Q: The target is a dinitrogenase iron-molybdenum cofactor biosynthesis domain-containing protein from Candidatus Woesearchaeota archaeon.

Target sequence: MKIAIAAQGTDKTSKVSERGGRAPYYLIFEDGELIEAFKNPFATGGGGAGFAVPKALAQKGVEKVIGKQFGGNMLRAMEETGIVMAETTEQTVEEALKD

Starting minibinder: GRIAEVARRLGVAFRPARRSGDVALFNPADARGRRRRYRVSIFVERGEEVLRVDRFNRRGRVVLRFTLRRRRPISLAEVERVLRKAFA

Backbone model:
């Protein structure tokens, strides 16, 4: 199963992003191994991140996305793609992976 | 109820936490054989039906929360999809 974690940086020691739809990076893991540090091209742009990010992650085969909070549009878009979303209370990516 | 039916389909043990069957506790093993504690609930909030799955750490705090909301009854297929992915 591929999972993505909304992250402030490119490695496991990075903080989990507070904004799940506007994270600078999505760190994609498969079987506990980091396989891609996806830079979010929609992190600072105008509207549409709530739709574009879920589509991009679904195209990469992501089935689960972990972040601190998700906006309503992103929640809806992810549900349409079949991605399940989870909100973590952990502070770092490596802590969230252990959950 | 829907939670019990999906638990049977997944082959996972559960304990009802309410007589209604709309809250249940699960302790499935993950792929590495580690037991994880979950509370699964279905409830109504602001005119929507909500499926919530909380995973607890050993100190009893929620560390991960999955949520599905619908303005209609949540289907068995939807419950199964969420639980299968949450417990994976």
């Amino acid at each position: 199963m591929k999972i993505a974690i909304a992250a402030q940086g490119t490695d496991k020691t990075s903080k989990v992003s507070e904004r799940g739809g506007r994270a600078p990076y999505y760190l994609i893991f498969e079987d506990g191994e980091l396989i891609e540090a996806f830079k979010n091209p929609f992190a600072t742009g105008g509207g549409g991140a709530g739709f574009a990010v879920p589509k991009a992650l679904a195209q990469k085969g992501v089935e689960k996305v972990i972040g601190k909070q998700f906006g309503g549009n992103m929640l809806r878009a992810m549900e349409e793609t079949g991605i399940v979303m989870a909100e973590t209370t952990e502070q770092t990516v490596e802590e969230a992976l252990k959950d | 109820g829907r939670i019990a039916e999906v638990a049977r389909r997944l082959g996972v043990a559960f304990r009802p936490a309410r007589r209604s069957g709309d809250v249940a506790l699960f302790n499935p093993a993950d792929a590495r054989g580690r037991r994880r504690r979950y509370r699964v609930s279905i409830f109504v909030e602001r005119g929507e039906e909500v499926l919530r799955v909380d995973r607890f750490n050993r100190r009893g705090r929620v560390v991960l929360r999955f949520t599905l909301r619908r303005r209609r009854p949540i289907s068995l297929a939807e419950v199964e999809r969420v639980l299968r992915k949450a417990f994976a």

A: All structures and effects on binding here are computed predictions, not measurements.

Q: Binder L68, on strand 5, rests against target E79. What does L68M do?

A: Predicted affinity is essentially unchanged, so the starting design remains the template. The methionine finds no stable partner, which suggests that the leucine's contact with E79 contributes little.

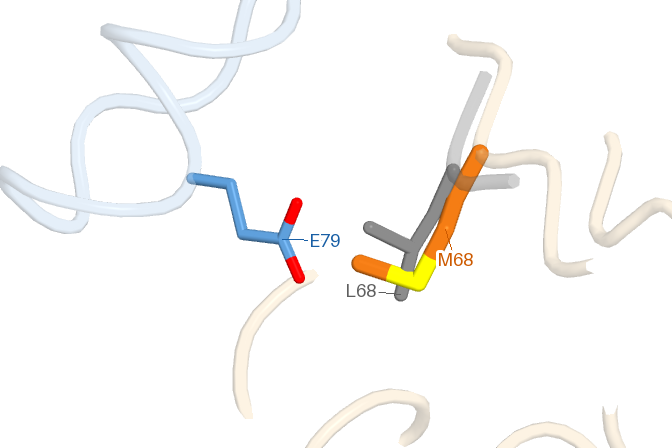
L68M near target E79, with the old side chain gray, the new one orange and target residues blue. Here and below, any dashes link polar atoms that lie close in one sampled model; the text follows the consensus of the predictions, so the two can differ.

Q: What about V63L, R65K and F66Y together on that strand? V63 pairs its backbone with target T89 and touches D99, R65 pairs with target E87, and F66 lies against target K64, V84 and A86.

A: Predicted affinity falls sharply. The mutant cannot be placed reliably on the target, so no one mutation can be blamed. Even conservative substitutions may disturb a strand this closely paired.

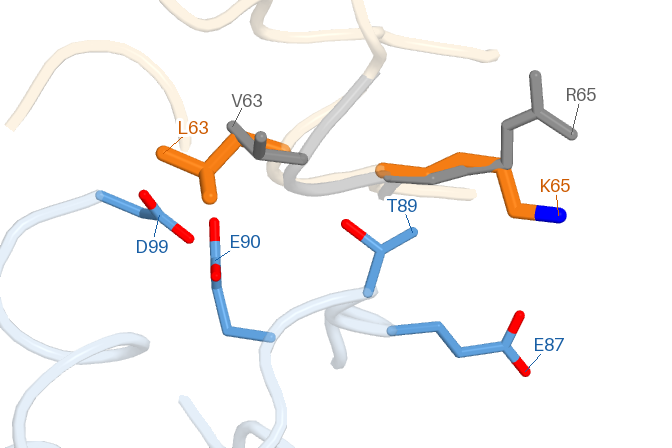
V63L and R65K overlaid on the template's pose, with target E87, T89, E90 and D99.

Q: And V63T alone, replacing the valine that leans on target D99?

A: It is a better predicted binder and becomes the template. T63 keeps the backbone pairing with target T89 and hydrogen-bonds to D99, while binder R36 gains a bond to the D99 backbone. Threonine is shaped like valine, but its hydroxyl probably suits an acidic neighbor better than a methyl does.

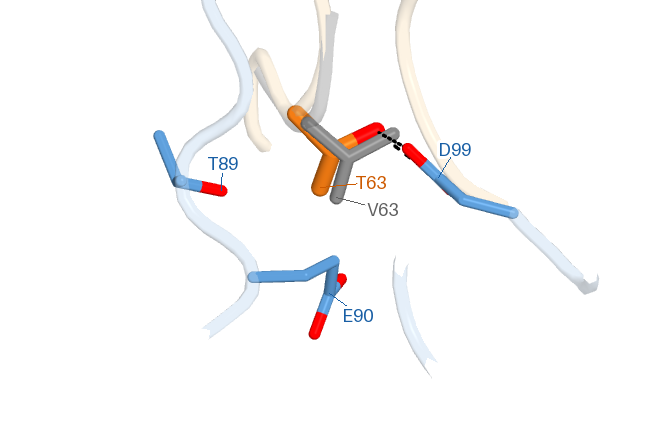
V63T with target T89, E90 and D99.

Q: Binder R55, on strand 4, forms a salt bridge with target D99 and bonds to its backbone. How does R55D fare?

A: It is predicted to diminish binding greatly, and no dependable binding arrangement emerges. Aspartate lacks arginine's reach and hydrogen-bond donors, and its negative charge probably repels D99.

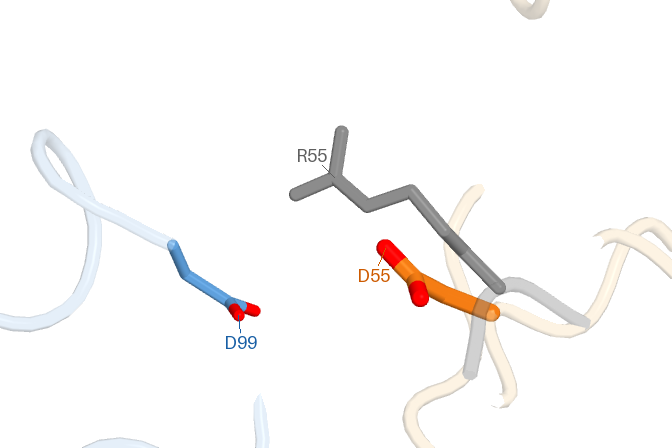
R55D overlaid on the template's pose, with target D99.

Q: Suppose T63V, L68R and A86L are combined. Binder T63 bonds to target T89 and D99, L68 touches target E79, and binder A86, in helix 2, grazes target K64.

A: That mutant is a much poorer predicted binder. It sits differently, with V63 pairing with target E87 instead of T89. R68 has no lasting contact and L86 only brushes target V84. Losing the threonine hydroxyl may help the strand slip, though the other mutations could also be responsible.

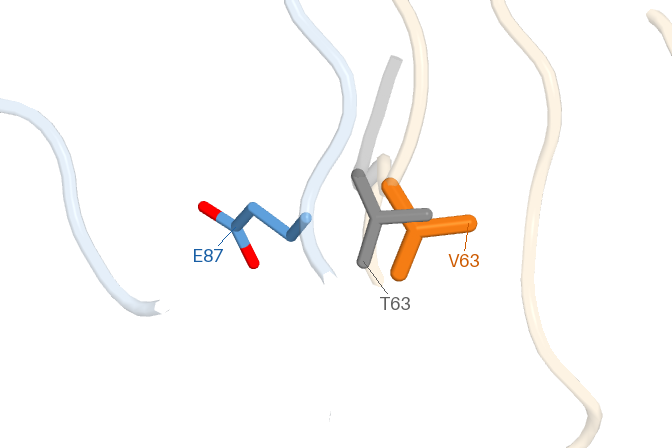
T63V with target E87, the template overlaid on the mutant's pose.

Q: What happens with F66W, R69F and R70I on strand 5? F66 covers target K64, V84 and A86, R69 skims target L75 and R76, and R70 rests on target E79.

A: There is a large fall in predicted affinity. F69 settles against L75 and R76, but W66 loses K64, I70 hardly reaches E79, and binder K85 loses its salt bridge to target E63. These losses plausibly outweigh the new packing, though their shares cannot be separated.

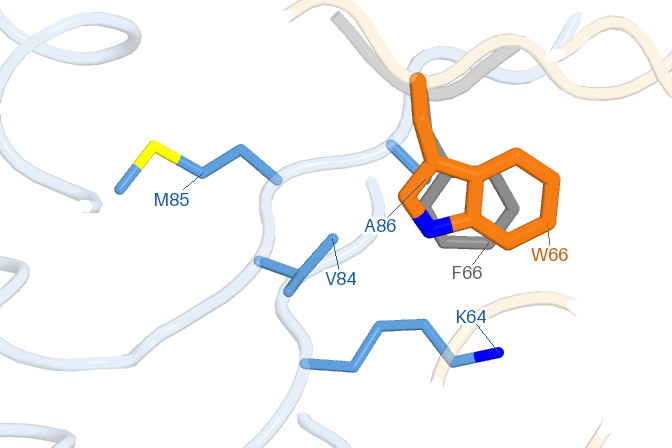
F66W with target K64, V84, M85 and A86.

Q: Consider R69I, K85V and F87N. R69 lightly touches target L75 and R76. In binder helix 2, K85 contacts target M1, E63 and V84, with a salt bridge to E63, while F87 has no consistent partner.

A: Predicted affinity rises, and all three mutations enter the template. I69 nestles against L75 and R76. V85 gives up the salt bridge but fits against target M1, K64 and V84, and N87 stays unengaged. Binder L68 also gains contact with target M78. Closer nonpolar packing along the target helix is a plausible cause, but no mutation is isolated here.

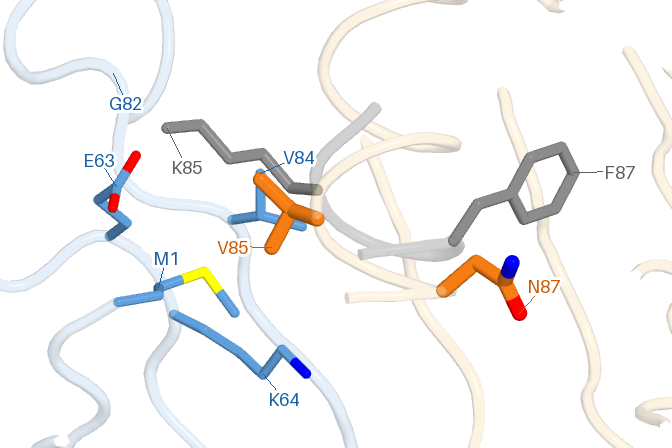
K85V and F87N with target M1, E63, K64, G82 and V84.

Q: On strand 4, binder E48 makes a salt bridge with target R76. Does E48D matter?

A: Predicted binding holds steady, and the template keeps E48. The shorter aspartate still reaches R76, so either acid appears to serve.

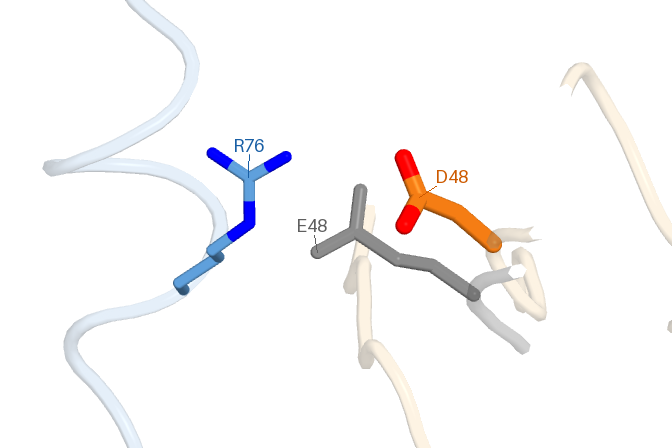
E48D with target R76.

Q: How about V85W, where the binder's valine meets target M1, K64 and V84?

A: Predicted affinity falls steeply. W85 retains the backbone bond to K64 and the contact with V84, but no longer packs against M1 or K64. Binder T67 also loses its backbone pairing with target M85. The bulky ring probably fits badly enough to disturb the neighboring strand.

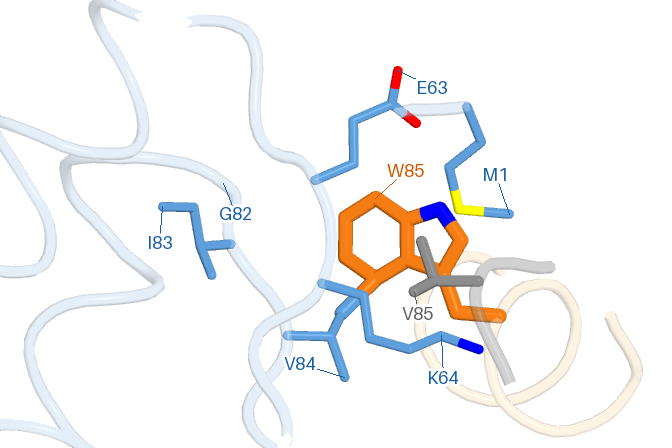
V85W with target M1, E63, K64, G82, I83 and V84.

Q: Binder N27 lies in a loop without a regular target contact. What comes of N27F?

A: It is predicted to boost binding and is carried forward in the template. F27 has no regular target contact either, and binder E78 stops touching target M78. The contacts do not explain this gain.

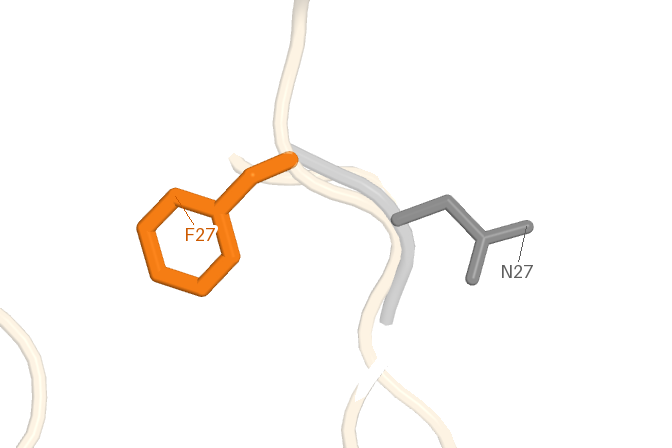
N27F, with no target residue near enough to draw.

Q: What does F66W do by itself, given that the binder's phenylalanine spans target K64, V84 and A86?

A: The result is a far poorer predicted binder. W66 holds V84 and A86 but lets go of K64. Hydrogen bonds from binder R36 to target D99 and from binder A88 to target K64 also vanish. The larger ring seems a poor match for this patch.

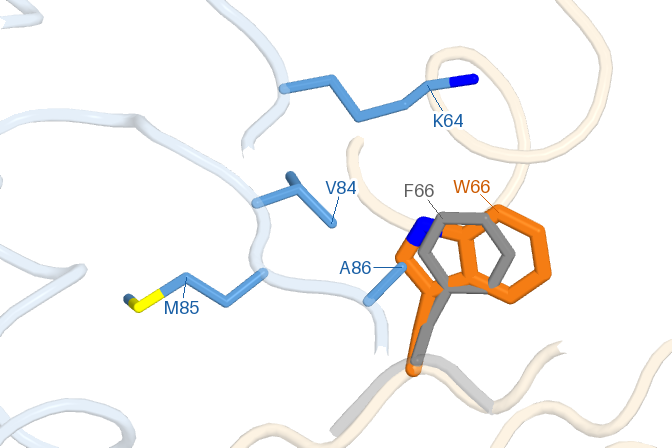
F66W with target K64, V84, M85 and A86.

Q: And F66R, starting from those same phenylalanine contacts?

A: This too is predicted to diminish binding severely. R66 still touches target V84 and A86, but brings a positive charge close to target K64, and binder T67 comes unpaired from target M85. Repulsion and the loss of aromatic packing likely both count.

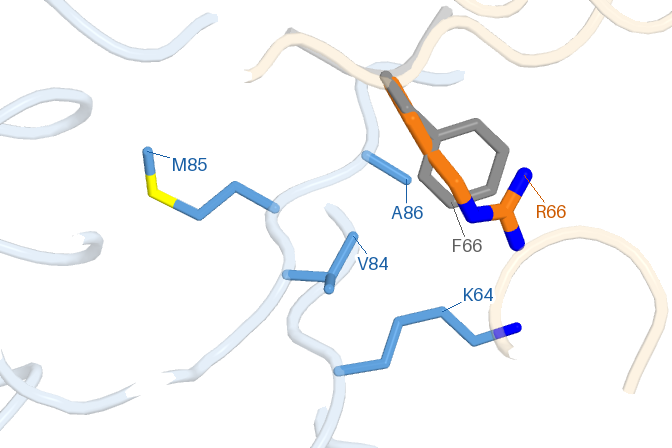
F66R with target K64, V84, M85 and A86.

Q: Take R55Q, L64A and V82L. R55 bonds to the target D99 backbone, binder L64 on strand 5 lies against target A86 and T88, and V82 in helix 2 touches target V84.

A: Predicted affinity falls. Q55 only grazes D99, A64 scarcely reaches target E87 and T88, and L82 keeps its contact with V84. The pairing of binder T67 with target M85 is lost. Shorter side chains at 55 and 64 may loosen the interface, although neither is tested alone.

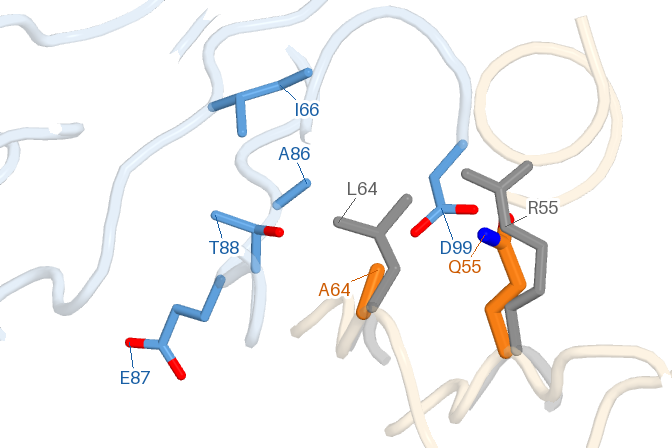
L64A and R55Q with target I66, A86, E87, T88 and D99.

Q: What of R55Y, L64F and R72I? Again R55 holds target D99 and L64 meets target A86 and T88, while R72, in a binder loop, forms a salt bridge with target E79.

A: This is a much poorer predicted binder, with no trustworthy placement from which to read contacts. Removing two positive charges that face acids could be costly, as could crowding at binder position 64.

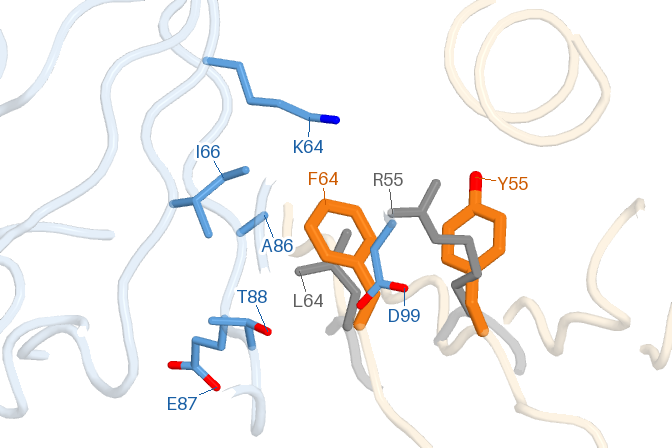
L64F and R55Y with target K64, I66, A86, E87, T88 and D99.

Q: F66Q puts a neutral, polar side chain where the binder's ring touches target K64, V84 and A86. How does it compare?

A: It is predicted to diminish binding, though less than tryptophan or arginine. Q66 hydrogen-bonds to K64 and still touches V84 and A86, while binder V82 loses contact with target V84. The new bond apparently cannot replace the phenyl ring's fit.

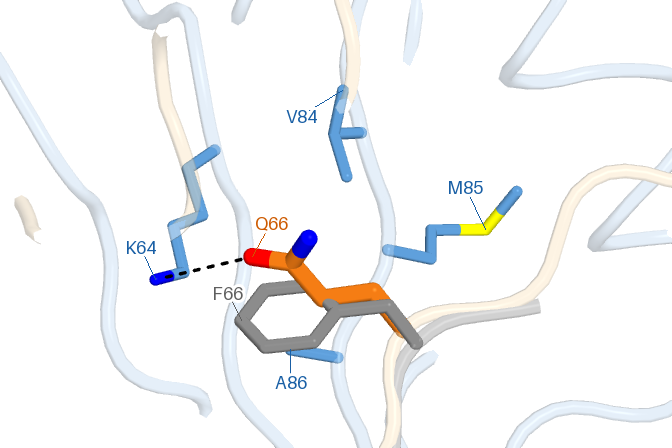
F66Q with target K64, V84, M85 and A86.

Q: How do R55L, T67S and V85F behave together? R55 bonds to target D99, T67 on strand 5 touches target L75 and pairs with M85, and V85 sits against target M1, K64 and V84.

A: Predicted affinity falls a long way, and the binder's position becomes uncertain. Leucine cannot make arginine's side-chain bond, serine lacks threonine's methyl, and phenylalanine may crowd the valine's site. Any of these could contribute.

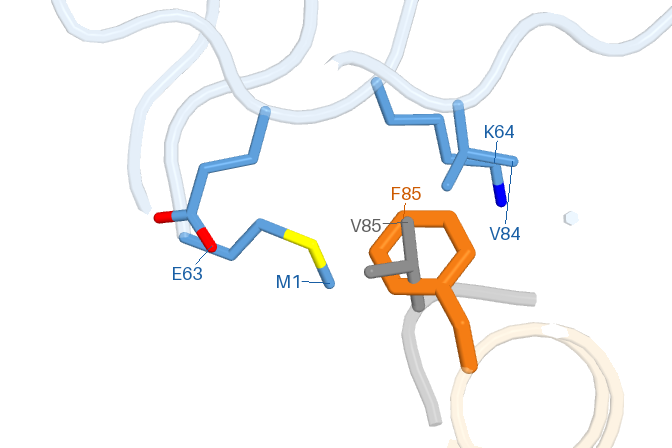
V85F with target M1, E63, K64 and V84.

Q: V85K restores the binder's original lysine in place of the valine touching target M1, K64 and V84. What follows?

A: Predicted affinity stays about level, and V85 remains in the template. K85 touches M1 and V84, recovers the salt bridge to target E63 and bonds to the target G82 backbone. Both residues seem to suit this site, hinting that the earlier joint gain owes more to R69I or F87N than to K85V.

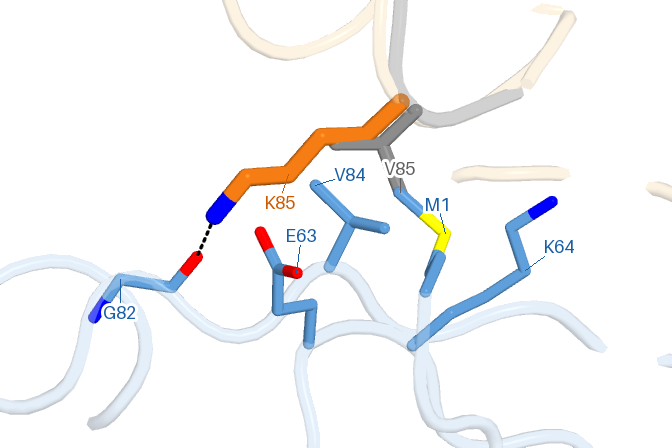
V85K with target M1, E63, K64, G82 and V84.

Q: And R55Y alone, replacing the arginine that bonds to the target D99 backbone?

A: Tyrosine is predicted to diminish binding drastically, leaving no reliable pose. Since an uncharged replacement also does badly, the R55D result probably reflects the loss of arginine itself and not just repulsion.

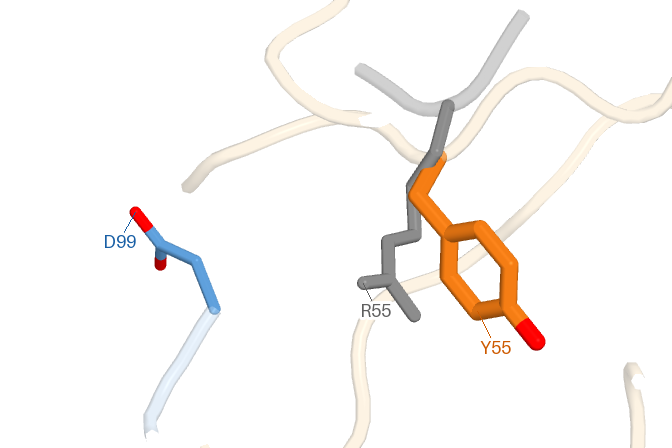
R55Y with target D99.

Q: Which design comes out best overall?

A: The template carrying N27F, V63T, R69I, K85V and F87N. It is a far better predicted binder than the start, with a confidently modelled interface.

Its sequence: GRIAEVARRLGVAFRPARRSGDVALFFPADARGRRRRYRVSIFVERGEEVLRVDRFNRRGRVTLRFTLIRRRPISLAEVERVLRVANA

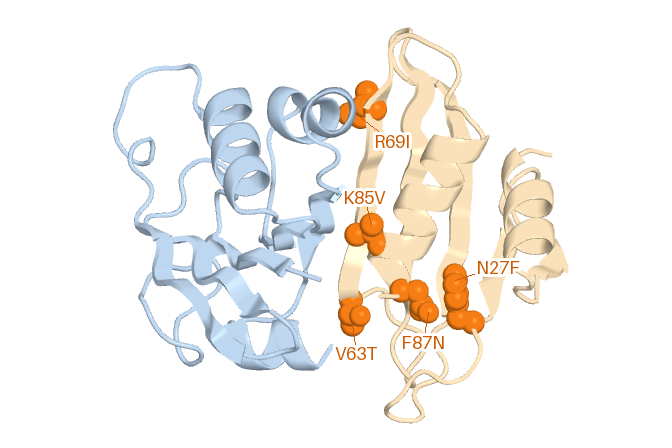
The whole final complex, with the target pale blue, the binder pale orange and side chains that differ from the start as orange spheres.

Q: So what does this target want from a binder?

A: The predictions favor a strand paired along the target's own, with the backbones of binder T63, R65 and T67 bonding to target T89, E87 and M85. On that strand they prefer a small hydroxyl-bearing residue at 63 for target D99, and phenylalanine at 66 against target K64, V84 and A86. Aliphatic side chains at binder 64 and 69 add packing, the latter against target L75 and R76, though the evidence for both comes from combined mutations.

Around the strand, they favor arginine at binder 55, facing target D99, and either compact valine or flexible lysine at binder 85. Either acid at binder 48 can pair with target R76, and the best design keeps R70 and R72 opposite target E79. F27 is favored for reasons the contacts leave open.

The predictions argue against replacing binder R55, putting a larger, charged or polar residue at 66, or placing tryptophan at 85. Several poorer predicted binders also lose or shift part of the backbone pairing, so each side chain should be chosen to leave that pairing intact.